Engineer: The target is the TNase-like domain of Staphylococcal nuclease domain-containing protein 1 from Drosophila melanogaster, and the binder is a nanobody.

Target sequence: NPVKAIIEHVRDGSTVRAFLLPDFHYITLMISGIRCPGVKLDADGKPDLSVKVPFADEARYYVETRLLQRDVEIRLESVNNSNFIGTILYPKGNIAESLLREGLAKCVDWSMAVMKTGTDKLRAAERFAKEKRLRQWQD

Starting nanobody: EVQLVESGGGVVQPGGSLRLSCAASGFTFSAFGMSWVRQAPGKGPEWVSAIFADGGSTYYADSVKGRFTISRDNSKNTLYLQMNSLRPEDTALYYCAKDSSADLSGDLDISSQGTLVTVSS

Backbone model:
């Protein structure tokens, strides 16, 4: 069952920090099924800031403007050690589907594997962005 | 240069077990997530299992949950896949793959030869 949460911080388009209500348990949540562009690591595991990752800032802003400091519902789909993976539901539905439809995210198999339902909608949203050549699909 | 070398494959009867290893070099192994991907004859690649850089979280495809266990030893730069209760449909060439991130949020790099697992009577 979904739990109420408040999004406190957006790390990148597919990773947020949230307070789970009512106990205010503070977690880092990876959004189920997708990956947004973010900072790449070099071979030594350090941020490679010399690589400008297209659409990384836009994906982060998309999530911030829609979720930051807002009450949302989170469906937790995997809790493993301190790592939480889940679906964030906001007034327009699943934020992952919204990101995919805009071309700001791609579907990722390992993350899709934790979802019990909704993967078909994510694949369809991704196909929509590919067909329209949006953002990450523009070339 | 990134190098991933798989070993431990072989021929085994249904219900048997195998342990795959992947020796890594050319990058800081402990900084990156890792995955196992397999490719059965005549099919495309299928993701099998993944593990965070610190070994703290593991994930499995539904087809292998409860039978396979991914692990890593960061002190030996080695990734493992323990495969139990093997079935004929597990027959495939198994590859290890480096994620470009610590938490599996990056791209996978499959640049190895793989190790063949055949499950047959």
């Amino acid at each position: 069952n979904p739990v109420k949460a408040i999004i406190e911080h957006v790390r990148d388009g597919s990773t947020v920090r949230a307070f789970l209500l009512p106990d205010f348990h503070y977690i880092t949540l990876m959004i189920s099924g997708i990956r947004c562009p973010g900072v790449k690591l070099d071979a030594d595991g350090k941020p490679d800031l010399s690589v400008k990752v297209p659409f990384a800032d836009e994906a982060r802003y998309y999530v911030e403007t829609r979720l930051l400091q807002r009450d949302v519902e989170i469906r937790l789909e995997s809790v493993n050690n301190s790592n939480f993976i889940g679906t964030i539901l906001y007034p327009k539905g699943n934020i992952a589907e919204s990101l995919l439809r805009e071309g700001l995210a791609k579907c990722v198999d390992w993350s899709m594997a934790v979802m019990k339902t909704g993967t078909d909608k994510l694949r369809a949203a991704e196909r929509f962005a590919k067909e329209k050549r949006l953002r990450q699909w523009q070339d | 240069e990134v190098q991933l070398v798989e070993s431990g494959g072989g021929v085994v009867q249904p219900g048997g077990s195998l342990r795959l290893s992947c020796a890594a070099s050319g990058f800081t192994f402990s900084a990156f997530g890792m995955s196992w991907v397999r490719q059965a004859p005549g099919k495309g690649p299928e993701w099998v299992s993944a593990i965070f850089a610190d070994g703290g979280s593991t994930y499995y495809a539904d087809s292998v949950k409860g039978r396979f266990t991914i692990s890593r030893d960061n002190s030996k730069n080695t990734l493992y896949l323990q495969m139990n209760s093997l079935r004929p449909e597990d027959t495939a060439l198994y590859y290890c793959a480096k994620d470009s991130s610590a938490d599996l949020s990056g791209d996978l790099d499959i640049s190895s030869q793989g190790t063949l697992v055949t499950v047959s009577s």

What does the site look like?

Analyst: All structures and outcomes here are computed, not measured. Numbering is sequential along each chain, with no antibody scheme. The target offers a loop from Lys40 to Gly45, a basic Arg35, a polar patch of Asn80, Asn81 and Asn83, and a hydrophobic surface around Ile85, Trp110, Ala113 and Val114.

Engineer: Call the best design so far the reference, beginning with this one. How does T28V compare?

Analyst: It probably outperforms the reference, and is carried forward. Like threonine, the binder's Val28 rests against target Asp44 and forms a backbone-to-backbone hydrogen bond with Ala43. A methyl replaces a hydroxyl, but the unchanged contacts don't explain the gain.

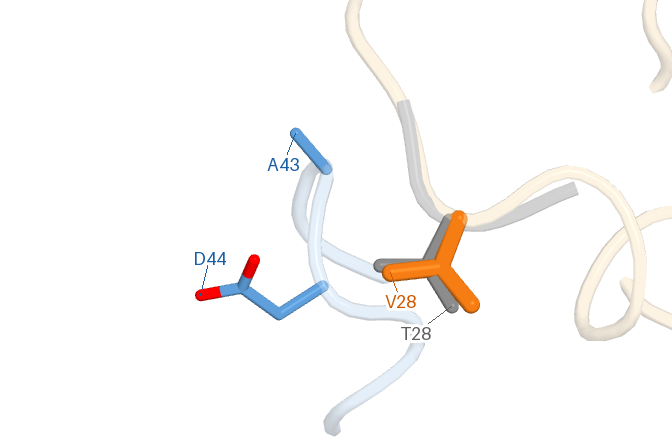
T28V beside target Ala43 and Asp44, with the old side chain gray, the new one orange and target residues blue. The close-ups each come from a single predicted structure, whose polar contacts are dashed; only those that persist from model to model count as bonds in the text.

Engineer: Is G56H better, worse or a tie?

Analyst: A predicted tie, so glycine stays. Histidine keeps the backbone hydrogen bond to target Asn81 and adds packing there. However, binder Ser57 and Asp103 lose their packing against target Asn80 and Met30, respectively, which may cancel any benefit.

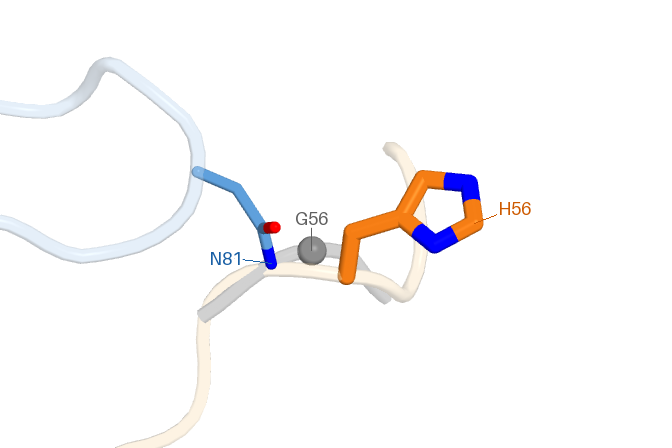
G56H beside target Asn81.

Engineer: Which way does binding move with A31H?

Analyst: Downward, by prediction, so the mutation is dropped. Binder Ala31 only grazes target Leu41 and Gly45, whereas histidine lies against Asp44 and Gly45 and hydrogen-bonds to the Asp44 backbone. Those added contacts don't account for the decline.

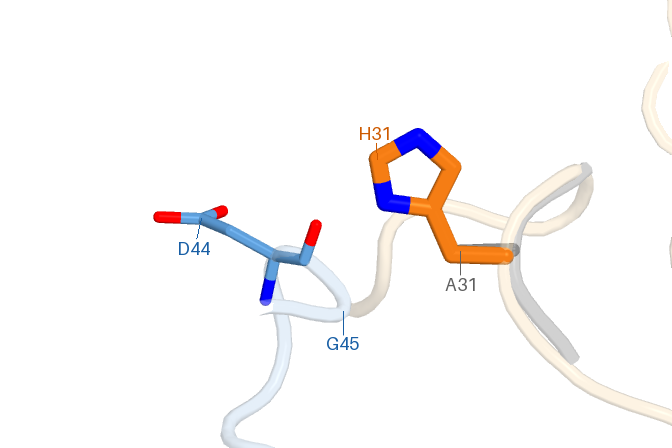
A31H with target Asp44 and Gly45.

Engineer: How does A50E fare against the reference?

Analyst: It probably underperforms, and isn't kept. Glutamate presses against target Trp110, which alanine hardly reaches. Packing shifts elsewhere too: binder Phe52 and Ala102 gain some, while Phe27 and Phe32 lose target Ala43. Placing a charge against a hydrophobic surface may be costly.

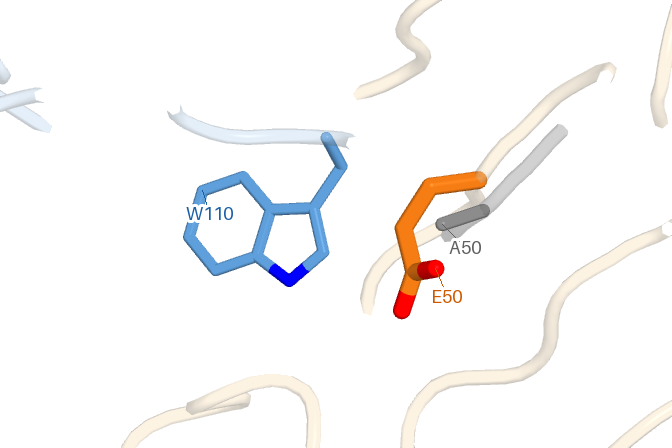
A50E beside target Trp110.

Engineer: How would you tag S57T?

Analyst: As a tie in the predictions, leaving serine in place. Threonine still sits against target Asn80 and hydrogen-bonds to Asn83, but gives up the bond to the Asn80 backbone, which suggests that bond is dispensable.

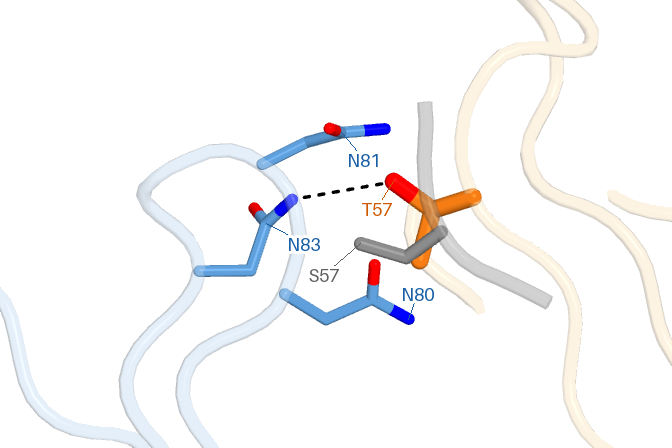
S57T with target Asn80, Asn81 and Asn83.

Engineer: Does binding shift with L104G and D107E together?

Analyst: No clear shift is predicted, and the reference stands. Binder Gly104 keeps the backbone hydrogen bond to target Trp110 but lacks leucine's packing. Binder Glu107 only skims target Arg35, Lys40 and Lys106, where aspartate forms salt bridges with the first two. New contacts, binder Phe52 with target Trp110 and binder Asp54 with target Asn81, may compensate.

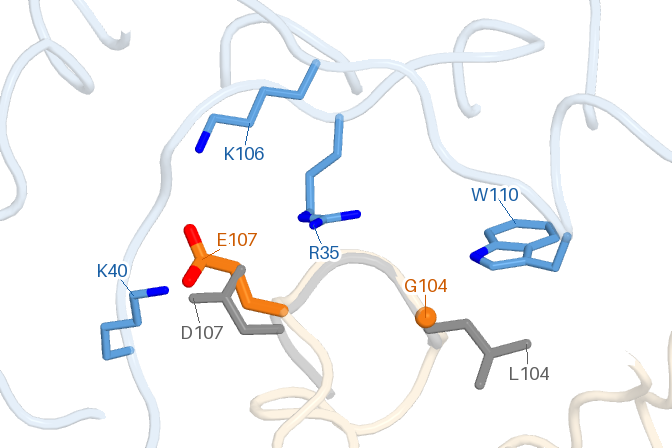
L104G and D107E with target Arg35, Lys40, Lys106 and Trp110.

Engineer: How does Y59V measure up?

Analyst: It probably falls far below the reference, so tyrosine stays. The binder's Tyr59 spans target Ile85, Trp110 and Val114, and valine is presumably too short to cover that surface. The mutant can't be placed reliably on the target, so its contacts are unknown.

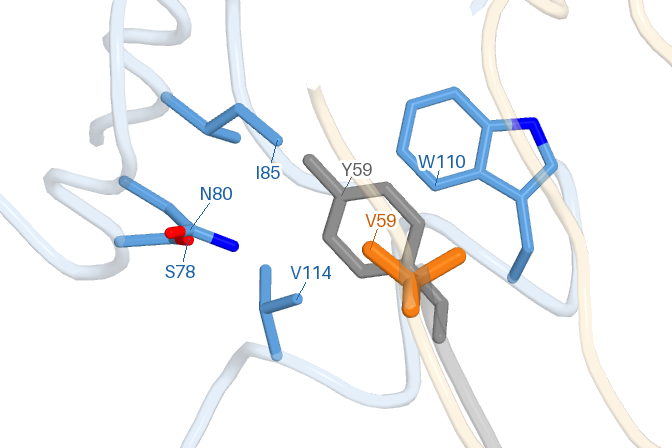
Y59V with target Ser78, Asn80, Ile85, Trp110 and Val114.

Engineer: Better, worse or tie for A31S with S100L?

Analyst: Better, as computed, and this becomes the reference. Binder Ser31 remains at the fringe of the target loop. Binder Leu100 settles against target Lys40, which serine only brushes, plausibly using the lysine's hydrocarbon stretch. Binder Asp103 also gains a salt bridge and a backbone hydrogen bond with target Arg35, and binder Lys65 bonds to the backbone of target Ala113. Neither mutation can be credited alone.

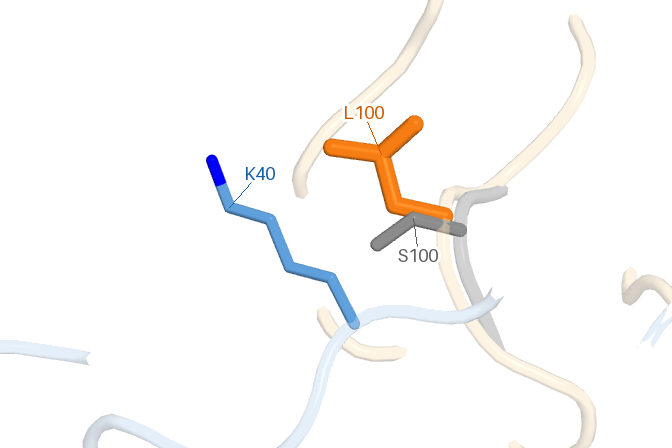
S100L beside target Lys40.

Engineer: In which direction do F52T and S105D take binding?

Analyst: Steeply downward, the prediction says, and both are discarded. Binder Phe52 leans on target Met30 and Asn83, while threonine finds no lasting partner. Binder Asp105 forms salt bridges with target Arg35 and Lys40, where serine makes little contact. Hydrogen bonds around target Asn80 and Asn83 also rearrange. Losing the aromatic ring may hurt, but the two effects aren't separated here.

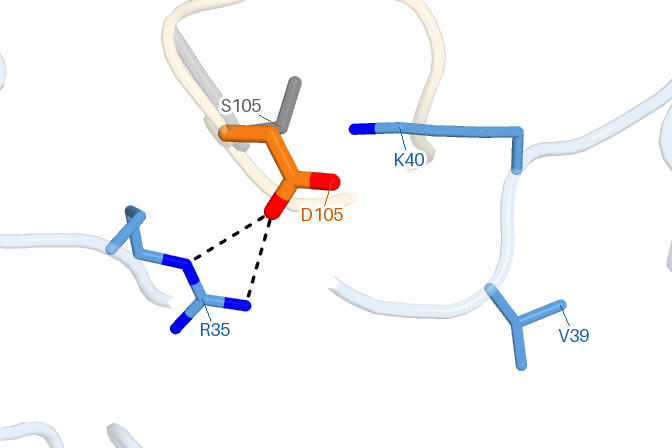
S105D with target Arg35, Val39 and Lys40.

Engineer: How does V28K with L100I compare?

Analyst: It probably trails the reference, which stays. Binder Lys28 preserves valine's contacts with target Ala43 and Asp44. Binder Ile100 loses leucine's packing on target Lys40 and just grazes Leu41, while backbone hydrogen bonds from binder Asp103 and Leu104 to target Arg35 disappear. Isoleucine's branch near the backbone may fit poorly, though the new lysine could share the blame.

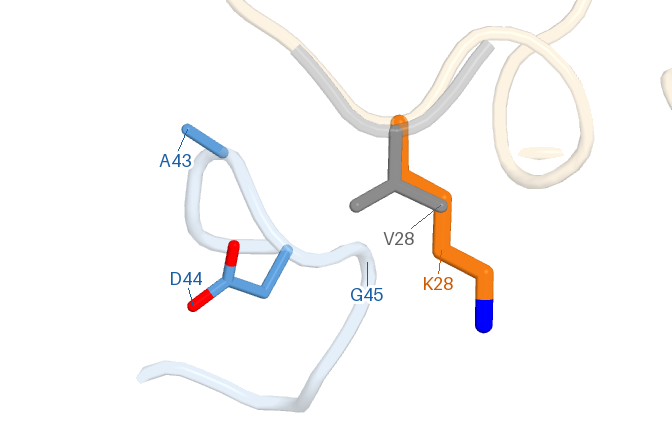
V28K with target Ala43, Asp44 and Gly45.

Engineer: What's the verdict on D107E alone?

Analyst: Slightly better by prediction, and it's adopted. In this reference, binder Asp107 no longer holds a stable target contact, and glutamate forms a salt bridge with target Lys40, although binder Thr58 loses its backbone bond to target Asn80. The extra reach may help, but seemingly depends on context: the earlier mutant with Gly104 and Ser100 lacks this bridge.

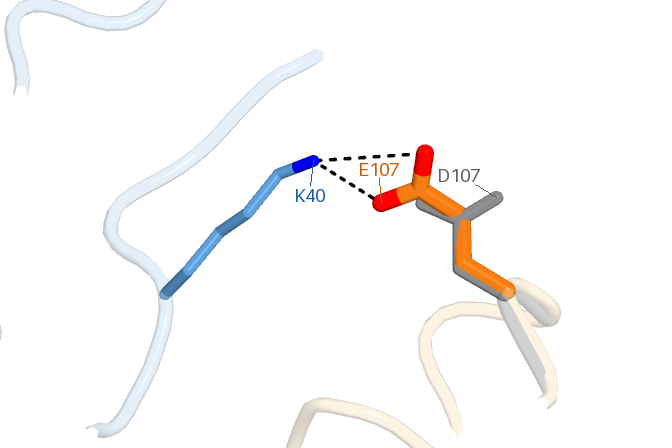
D107E beside target Lys40.

Engineer: Where does E107W send binding?

Analyst: Far downward, as modelled, so glutamate remains. Tryptophan cannot form the salt bridge with target Lys40, and its bulk may suit these basic surroundings poorly. That is only inference, since no trustworthy arrangement of the complex emerges.

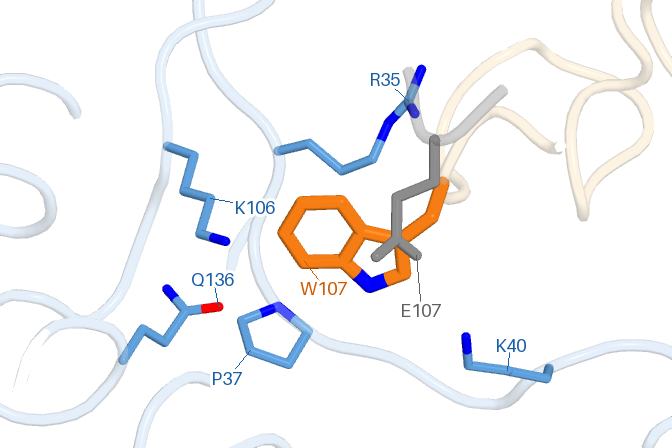
E107W with target Arg35, Pro37, Lys40, Lys106 and Gln136.

Engineer: How do you rate F32T with L104W?

Analyst: It probably underperforms the reference by a wide margin, and neither is kept. Binder Phe32 covers target Leu41, Ala43 and Gly45. Threonine holds none of them, and binder Phe27 and Val28 also let go of that loop. Binder Trp104 only brushes target Arg35 and Trp110, losing leucine's backbone bonds to both and its packing on Trp110. Either mutation, or both, could be responsible.

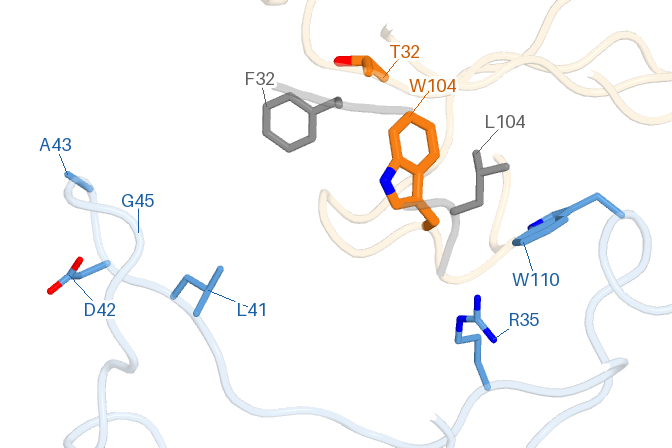
F32T and L104W with target Arg35, Leu41, Asp42, Ala43, Gly45 and Trp110.

Engineer: And S105D alone: better, worse or tie?

Analyst: Predicted worse, so serine stays. Binder Ser105 scarcely meets target Arg35 and Val108, while aspartate again bridges to Arg35 and Lys40. Yet binder Asp103 and Leu104 lose their backbone bonds to target Arg35, and binder Lys65 loses target Ala113. The added acid may compete for partners that are already well engaged.

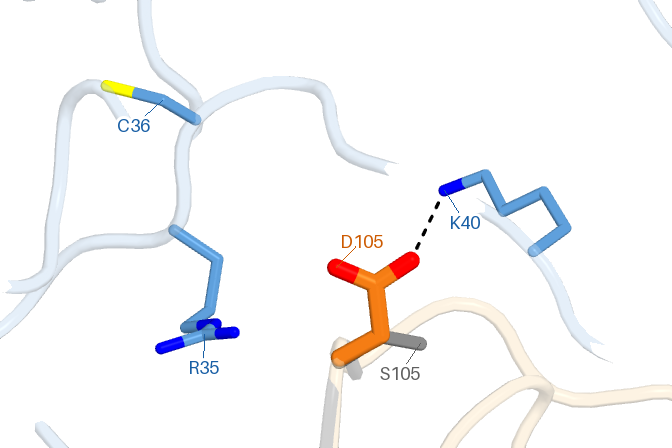
S105D with target Arg35, Cys36 and Lys40.

Engineer: Which design comes out best overall?

Analyst: The one carrying T28V, A31S, S100L and D107E. It is predicted to be far better than the start, with a confidently modelled interface.

Final sequence: EVQLVESGGGVVQPGGSLRLSCAASGFVFSSFGMSWVRQAPGKGPEWVSAIFADGGSTYYADSVKGRFTISRDNSKNTLYLQMNSLRPEDTALYYCAKDLSADLSGELDISSQGTLVTVSS

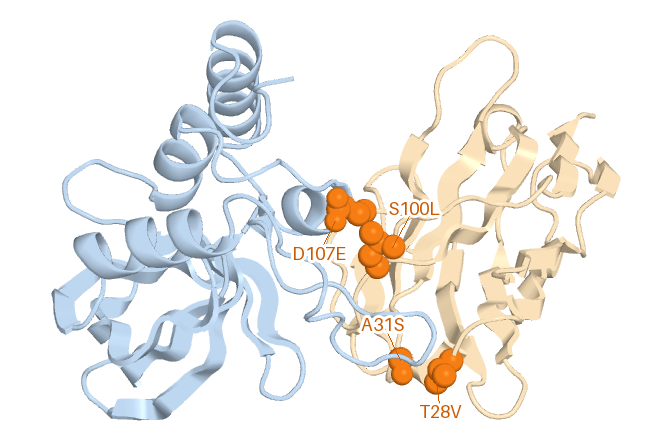
The final complex, with the target pale blue, the binder pale orange and side chains that differ from the start as orange spheres.

Engineer: What does this target want from a binder?

Analyst: The predictions favor aromatic cover for the target's Trp110 surface, supplied by binder Tyr59 and the unvaried Trp47. Along the target's Lys40 to Gly45 loop, they favor binder Phe27, Val28, Phe32 and Leu100, with a small residue at 31. Target Arg35 and Lys40 suit well-placed acids, binder Asp103 and Glu107, while the binder's Leu104 backbone bonds to target Arg35 and Trp110. A small hydroxyl side chain at binder position 57 suits target Asn80.

They disfavor shrinking binder Tyr59 to valine, or placing histidine at 31, glutamate at 50, aspartate at 105 or tryptophan at 107. Keeping binder Phe32, Phe52 and Leu100 and avoiding tryptophan at 104 also looks prudent, though that evidence comes from paired mutations. An added salt bridge or hydrogen bond is no assurance of better predicted binding, especially when existing contacts give way.